The target was the general stress protein CsbD from Alphaproteobacteria, possibly a single domain of it. Its site comprised glutamate-rich helices, the short loop between them and a neighbouring loop.

Target sequence: MMNWTDLTKDWSAACERAKRRFPNLRDKDMMRVLKDRKGFEAYLAERHQLTMNEAHEEVEDFLFTEGLNREFSSAALSK

Starting antibody Fv: VH: EVQLQESGTELVKPGASVKISCKASGYTSTIPRFHWVKQRPEQGLEWIGYIKANTGRTKYNEKFKVKATLTADQSSSTAYMQLNSLTSEDSAVYFCKRGPLSPQDPEYWGQGTTLTVSS VL: DIELTQSPSSLSASLGGKVTITCKASQDVYKLFGWYQHKPGKGPRLLIHYTSKLQPGIPSRFRGSGSGRDYSFSISNLEGGDIATYYCLQSYDQPTFGGGTKLEIK

Predicted complex (target, then binder):
Amino acid sequence: MMNWTDLTKDWSAACERAKRRFPNLRDKDMMRVLKDRKGFEAYLAERHQLTMNEAHEEVEDFLFTEGLNREFSSAALSK
Amino acid sequence: EVQLQESGTELVKPGASVKISCKASGYTSTIPRFHWVKQRPEQGLEWIGYIKANTGRTKYNEKFKVKATLTADQSSSTAYMQLNSLTSEDSAVYFCKRGPLSPQDPEYWGQGTTLTVSS
Amino acid sequence: DIELTQSPSSLSASLGGKVTITCKASQDVYKLFGWYQHKPGKGPRLLIHYTSKLQPGIPSRFRGSGSGRDYSFSISNLEGGDIATYYCLQSYDQPTFGGGTKLEIK
């Protein structure tokens, strides 16, 4: 599974998928809210009317699918 | 326009089980969780749990983890709550709730299902 | 669990008046706080989320404020349609509700 540091190190790679998944993200907030995972979860809770438990679950799911995307992209390039 | 339709009022005996349904119509959602809430006149509102319809993943209030079982059928947009080993403490109105489809939409609630457990 | 102490348990007010309901959380809930209206025979209706953000279609005579543990909710220019029970809610952890406030208009 991708960790938070891996995701945020190359945010431009994930940004469009994140906005599609979480349509209420605002670009102007990203520098601030991406600094730590818990802060991003609180931001999702605010912007999408989620509980903190729901926001945590959404971030877990996003990290999982982003890890798969990068794994498949690496495999495709190797071939 | 979103509507949540719950199953009808139930009168049951102690020790029985009941399955309450909540059918969503008129929308698609990017966050397809169904929440359940219990209402009793003297105890107010209590959150029971949620189910994420597309994965079947659940989260329960620990008070209800043995009492309630949440399931969902994504193809029919219906969530279910089964309540087991019914007692008079389970007599209540049960609401389902679902989050908005977009930032511009309100949160949606069912009309409530009244459960009466009588000996 | 985070406990919410909602006050008062009941209110009586006049048409056109203003009421205020308060809610105190047992710990900081970081503004993850909302207010519901509930009328008999209907599902609850979310009025305010994240302390002060009105839901779509809710008129501005409904207001919320607060921070930390202390939150308040007011209704101005009371109408007959405002007769209901109002509940506070925190969503920072496992959702919990206040005990409710029954509003009557005399």

All structures and binding effects described here were computed, not measured. Numbering is sequential along each chain. Binder residues are marked HC (heavy chain) or LC (light chain), and unmarked residues are the target's. Each variant was compared with the parent, the best design up to that point.

The first variant carried HC Y50H and R57L, and predicted affinity decreased. In the parent, HC Tyr50 hydrogen-bonded to Glu57, and HC Arg57 formed salt bridges with Glu57 and Asp61. Losing these polar partners may have mattered, but the variant could not be placed reliably on the target.

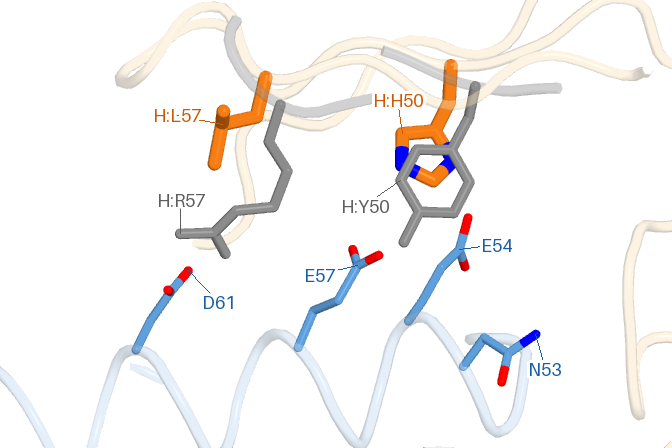
HC Y50H and R57L near Glu54, Glu57 and Asp61, with old side chains gray, new ones orange and target residues blue. Dashes in these pictures mark polar contacts in a single prediction; the text counts only contacts that most of the models share.

When LC L32G and Y50R were applied, modelled binding went down. LC Leu32 had rested against Ala45 and Met52, and LC Tyr50 against Glu46. Glycine offers no side chain for such packing, although an uncertain pose left the cause open.

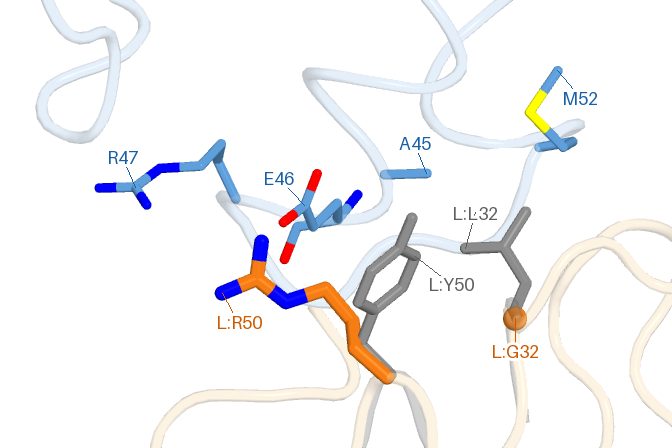
LC L32G and Y50R, laid onto the parent's pose, near Ala45, Glu46 and Met52.

The binder carrying HC I31F was predicted to outperform the parent. In CDR-H1, the isoleucine had only grazed Glu58, whereas phenylalanine packed against Phe22, His48, Leu50 and Glu58. The larger ring apparently reached an unused, largely nonpolar patch. This variant became the parent.

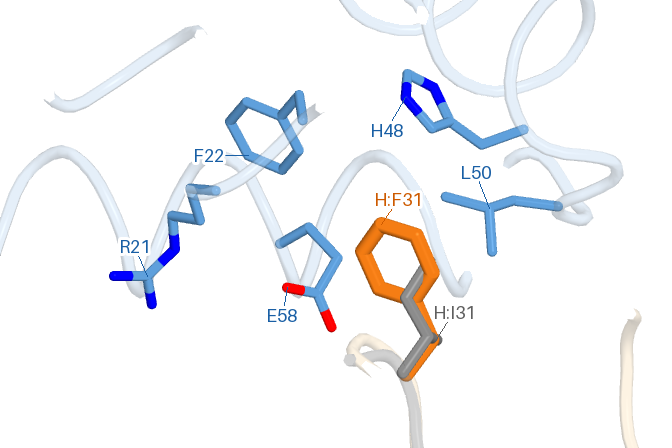
HC I31F with Phe22, His48, Leu50 and Glu58.

Under LC S91H, the computed interaction was strongly disfavoured. The CDR-L3 serine had packed on Thr51 and shared a backbone hydrogen bond with Met52. Histidine kept both and added a hydrogen bond to the Leu50 backbone, so the contacts did not explain the drop.

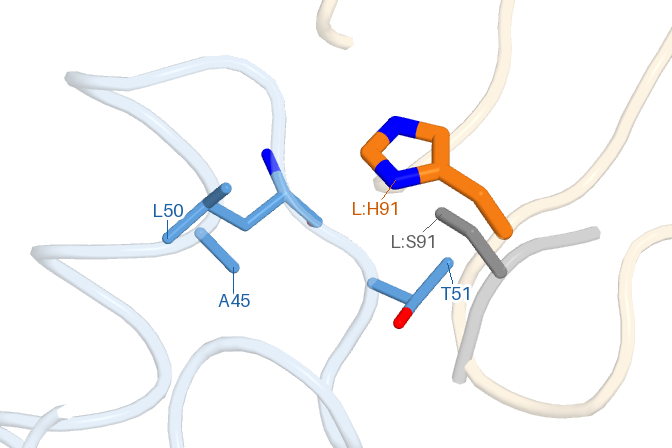
LC S91H with Ala45, Leu50 and Thr51.

For predicted binding, HC R33Y with P103R was beneficial. HC Arg33 had formed salt bridges with Glu54, Glu57 and Glu58. Tyrosine lay against the same residues and hydrogen-bonded to Glu58 and the Glu54 backbone. In CDR-H3, HC Arg103 kept the proline's packing on Asn24 and bonded to the Arg47 backbone, despite their like charges. Both swaps were carried forward, their separate contributions unknown.

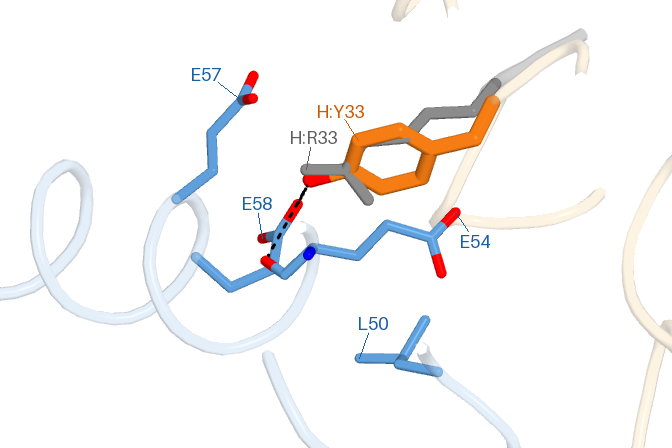
HC R33Y with Glu54, Glu57 and Glu58.

The next variant combined HC S102G with LC S91H, and predicted affinity fell sharply. HC position 102 had no lasting target contact before or after. The histidine again bonded to the Leu50 backbone, while HC Arg103 lost its bond to Arg47. Its earlier showing made histidine the likelier cause.

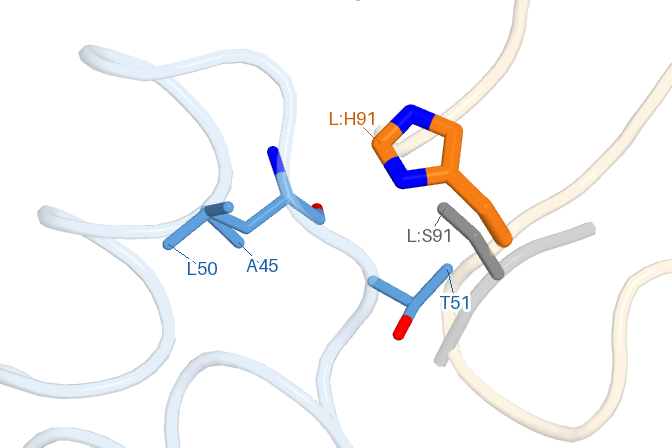
LC S91H with Ala45, Leu50 and Thr51.

With HC R57N and LC P95L, modelled binding went up. In CDR-H2, asparagine traded the arginine's salt bridge with Asp61 for a hydrogen bond to Glu57. LC Leu95 packed on Thr51, which proline had only brushed, and the LC Gln94 backbone gained a bond to Asn53. A closer CDR-L3 fit may have helped, though neither swap was isolated. Both were kept.

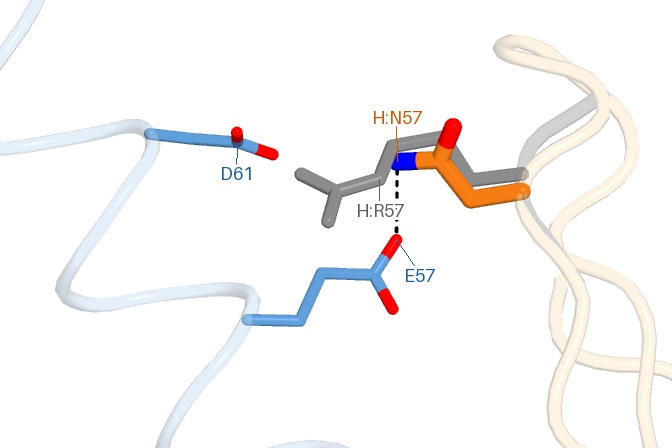
HC R57N with Glu57 and Asp61.

The binder carrying HC R103W, LC Y50N and LC K53R underperformed the parent in the prediction. Tryptophan lost the arginine's packing on Asn24 and its bond to the Arg47 backbone. Both LC replacements still engaged Glu46, but LC Arg53 sat near the like-charged Arg47. Either the lost contacts or repulsion could have contributed.

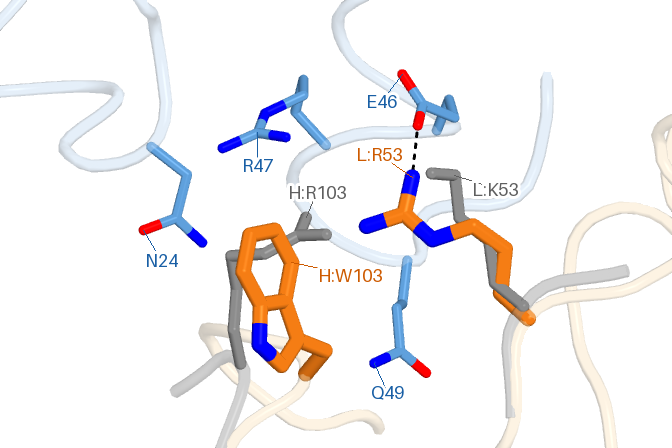
HC R103W and LC K53R with Asn24, Glu46, Arg47 and Gln49.

Under HC Y50L and E107I, the modelled interaction was heavily disfavoured. HC Tyr50 had packed on Asn53 and Glu54 and hydrogen-bonded to Glu57. Leucine hardly reached the former pair and had no hydroxyl for the bond. HC Glu107 had only skimmed Gln49, so the tyrosine seemed the greater loss.

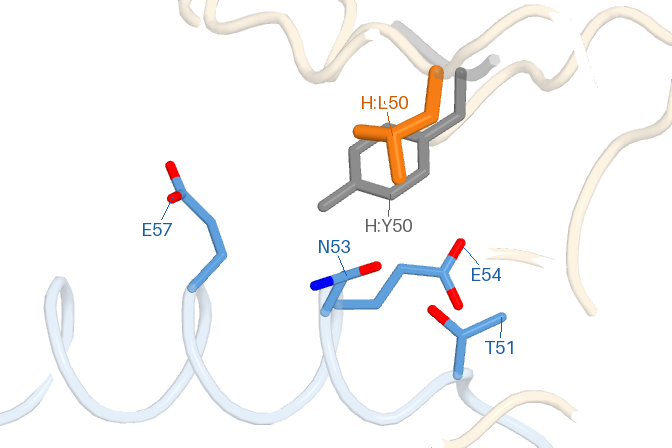
HC Y50L with Asn53, Glu54 and Glu57.

For computed binding, HC Y33R with LC S91E was very harmful. No dependable pose emerged. The swaps removed the tyrosine lying across Glu54, Glu57 and Glu58 and brought a negative charge toward an acidic site. The starting design had tolerated HC Arg33, which cast suspicion on the glutamate without isolating it.

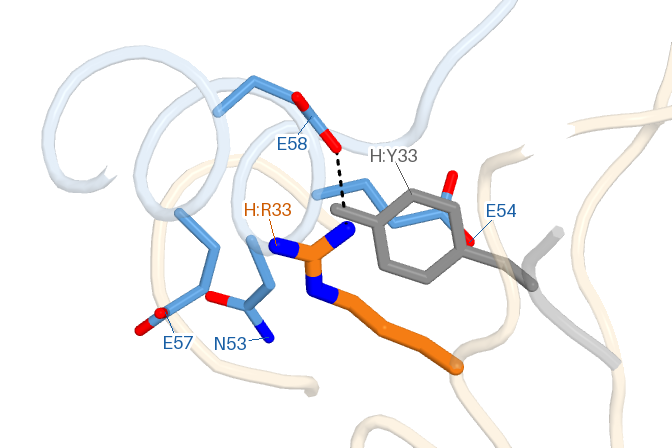
HC Y33R near Glu54, Glu57 and Glu58.

LC S91H was then applied alone to the current parent, and predicted affinity decreased steeply. Histidine once more kept the serine's contacts and bonded to Leu50, while HC Tyr33 lost its packing on Glu57 and LC Lys53 its packing on Glu46. The repeated penalty suggested that the ring fitted poorly here.

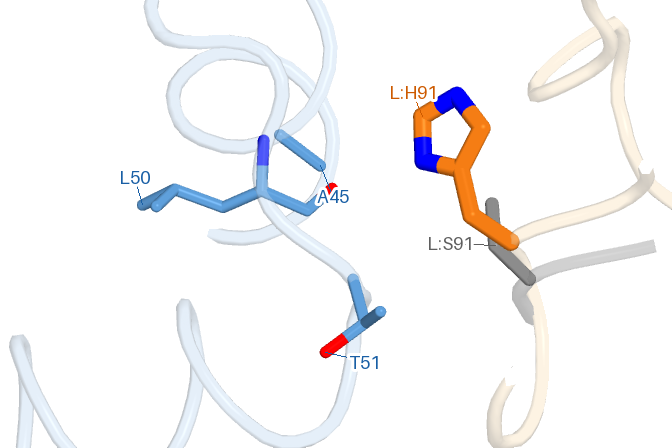
LC S91H with Ala45, Leu50 and Thr51.

When LC L32H, S91R and Q94L were applied, modelled binding rose. LC His32 added Ala42 to the leucine's packing on Met52. LC Arg91 preserved the serine's contacts and reached the Gln49 backbone, plausibly because its flexible chain could go where a ring could not. LC Leu94 retained the backbone bond to Asn53. The swaps shared the credit and entered the parent together.

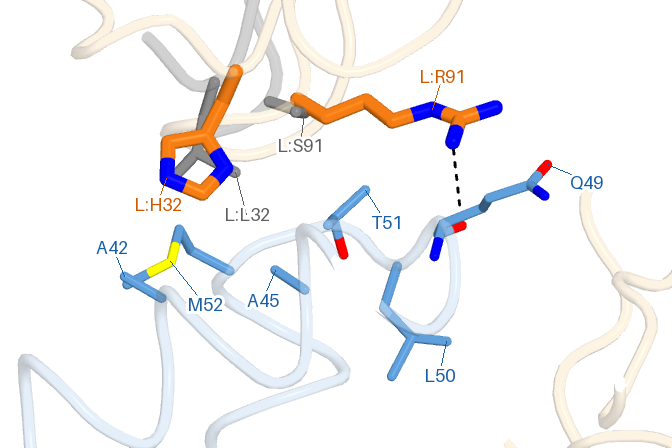
LC S91R and L32H with Ala42, Gln49, Thr51 and Met52.

The binder carrying HC P106T and LC R91K roughly matched the parent in predicted binding and was not adopted. Neither residue at HC position 106 held a stable target contact. Lysine reproduced the arginine's contacts with Gln49, Thr51 and Met52, suggesting that either long, positive side chain would serve.

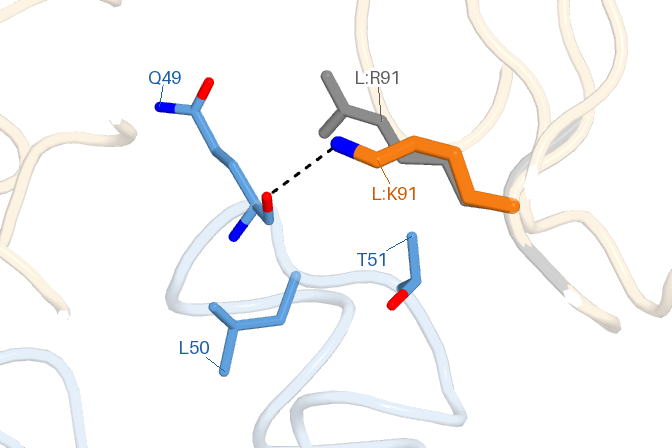
LC R91K with Gln49, Leu50 and Thr51.

Under LC R91Y, the computed interaction was disfavoured. Tyrosine packed on Leu50 and Thr51 but lost the hydrogen bonds to the Gln49 and Met52 backbones, and LC His32 no longer packed on Ala42. As with histidine, a rigid ring seemed ill suited to this position.

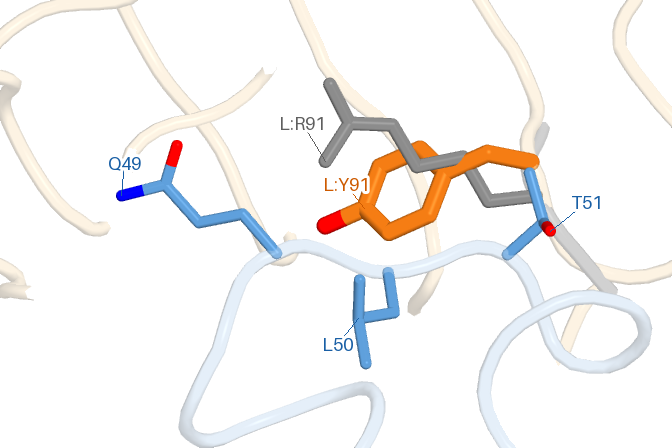
LC R91Y with Gln49, Leu50 and Thr51.

For predicted binding, HC Y33L was severely harmful. Leucine still packed on Glu54 and Glu57, but lost the tyrosine's hydrogen bonds and its contact with Glu58. Nearby, HC Phe31 slipped off Phe22 and His48. A new salt bridge from HC Lys97 to Glu54 evidently did not compensate.

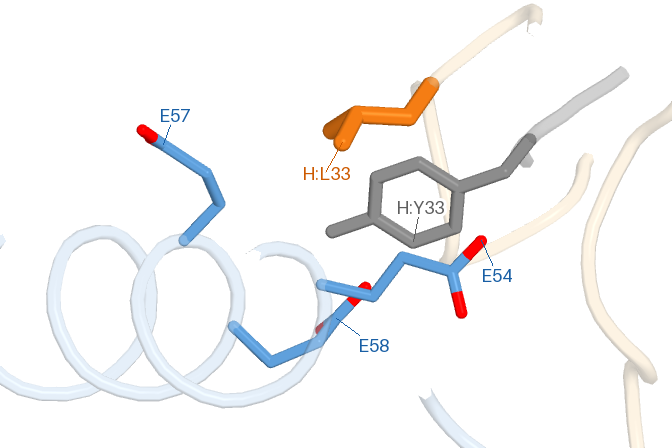
HC Y33L with Glu54, Glu57 and Glu58.

Another variant paired HC Y50F with K52L, and predicted affinity dropped markedly. Phenylalanine kept the packing on Asn53 but lost Glu54 and the hydrogen bond to Glu57. Leucine merely rested on Glu57, where lysine had formed salt bridges with it and Asp61. Together, the swaps probably left these carboxylates short of polar partners.

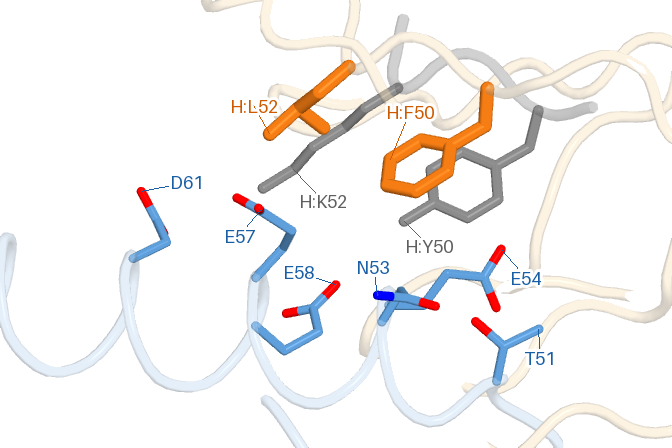
HC Y50F and K52L with Asn53, Glu54, Glu57 and Asp61.

With HC K52R, LC Y50D and LC L94W, modelled binding went far down. Arginine exchanged the lysine's salt bridges for one with Glu58 and approached the like-charged Arg21. Aspartate took the tyrosine's place against Glu46, putting acid beside acid. Tryptophan kept the backbone bond to Asn53 and added packing there. Charge mismatch was plausible, but no swap could be singled out.

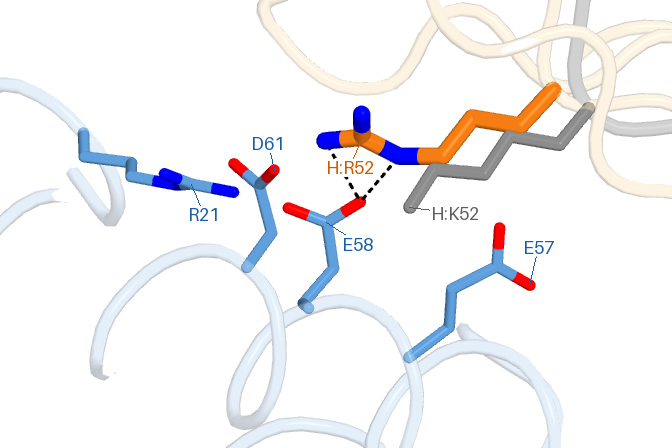
HC K52R with Arg21, Glu57, Glu58 and Asp61.

The best design overall carried HC I31F, R33Y, R57N and P103R with LC L32H, S91R, Q94L and P95L. It was predicted to bind far better than the start, with a confidently modelled interface.

Final sequence: VH: EVQLQESGTELVKPGASVKISCKASGYTSTFPYFHWVKQRPEQGLEWIGYIKANTGNTKYNEKFKVKATLTADQSSSTAYMQLNSLTSEDSAVYFCKRGPLSRQDPEYWGQGTTLTVSS VL: DIELTQSPSSLSASLGGKVTITCKASQDVYKHFGWYQHKPGKGPRLLIHYTSKLQPGIPSRFRGSGSGRDYSFSISNLEGGDIATYYCLQRYDLLTFGGGTKLEIK

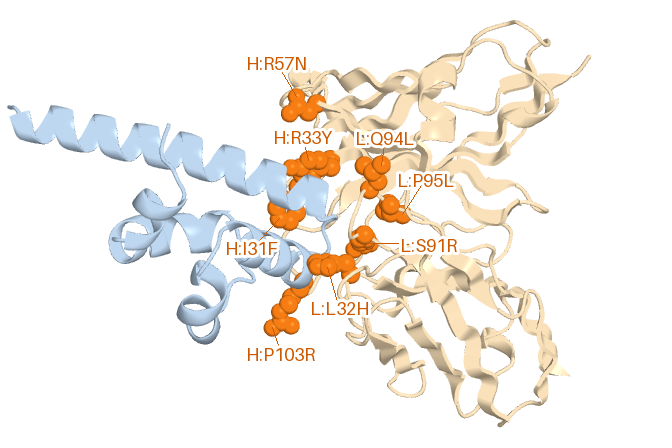
The final complex, with the target pale blue, the binder pale orange and side chains that differ from the start as orange spheres.

The predictions favoured an aromatic ring at HC position 31, against Phe22, His48 and Leu50, and hydrogen-bond donors along the acidic helix. HC Tyr33 and Tyr50 combined packing with hydroxyl groups, HC Lys52 paired with Glu57 and Asp61, and HC His35 and Asn57 bonded to Glu54 and Glu57, respectively. At the neighbouring loop, HC Leu101 and Arg103 held Pro23 and Asn24.

Along the stretch from Gln49 to Asn53, the models favoured arginine or lysine at LC position 91 and backbone hydrogen bonds from CDR-L3, with LC His32, Tyr92 and Leu95 packing around Met52 and Thr51. LC Tyr50 and Lys53 covered Glu46.

The clearest predicted liabilities were histidine or tyrosine at LC position 91 and leucine at HC position 33. Combined swaps also argued, less directly, against stripping polar groups from HC positions 50 and 52, adding acids at LC positions 50 or 91, and crowding Arg21 or Arg47 with further positive charge.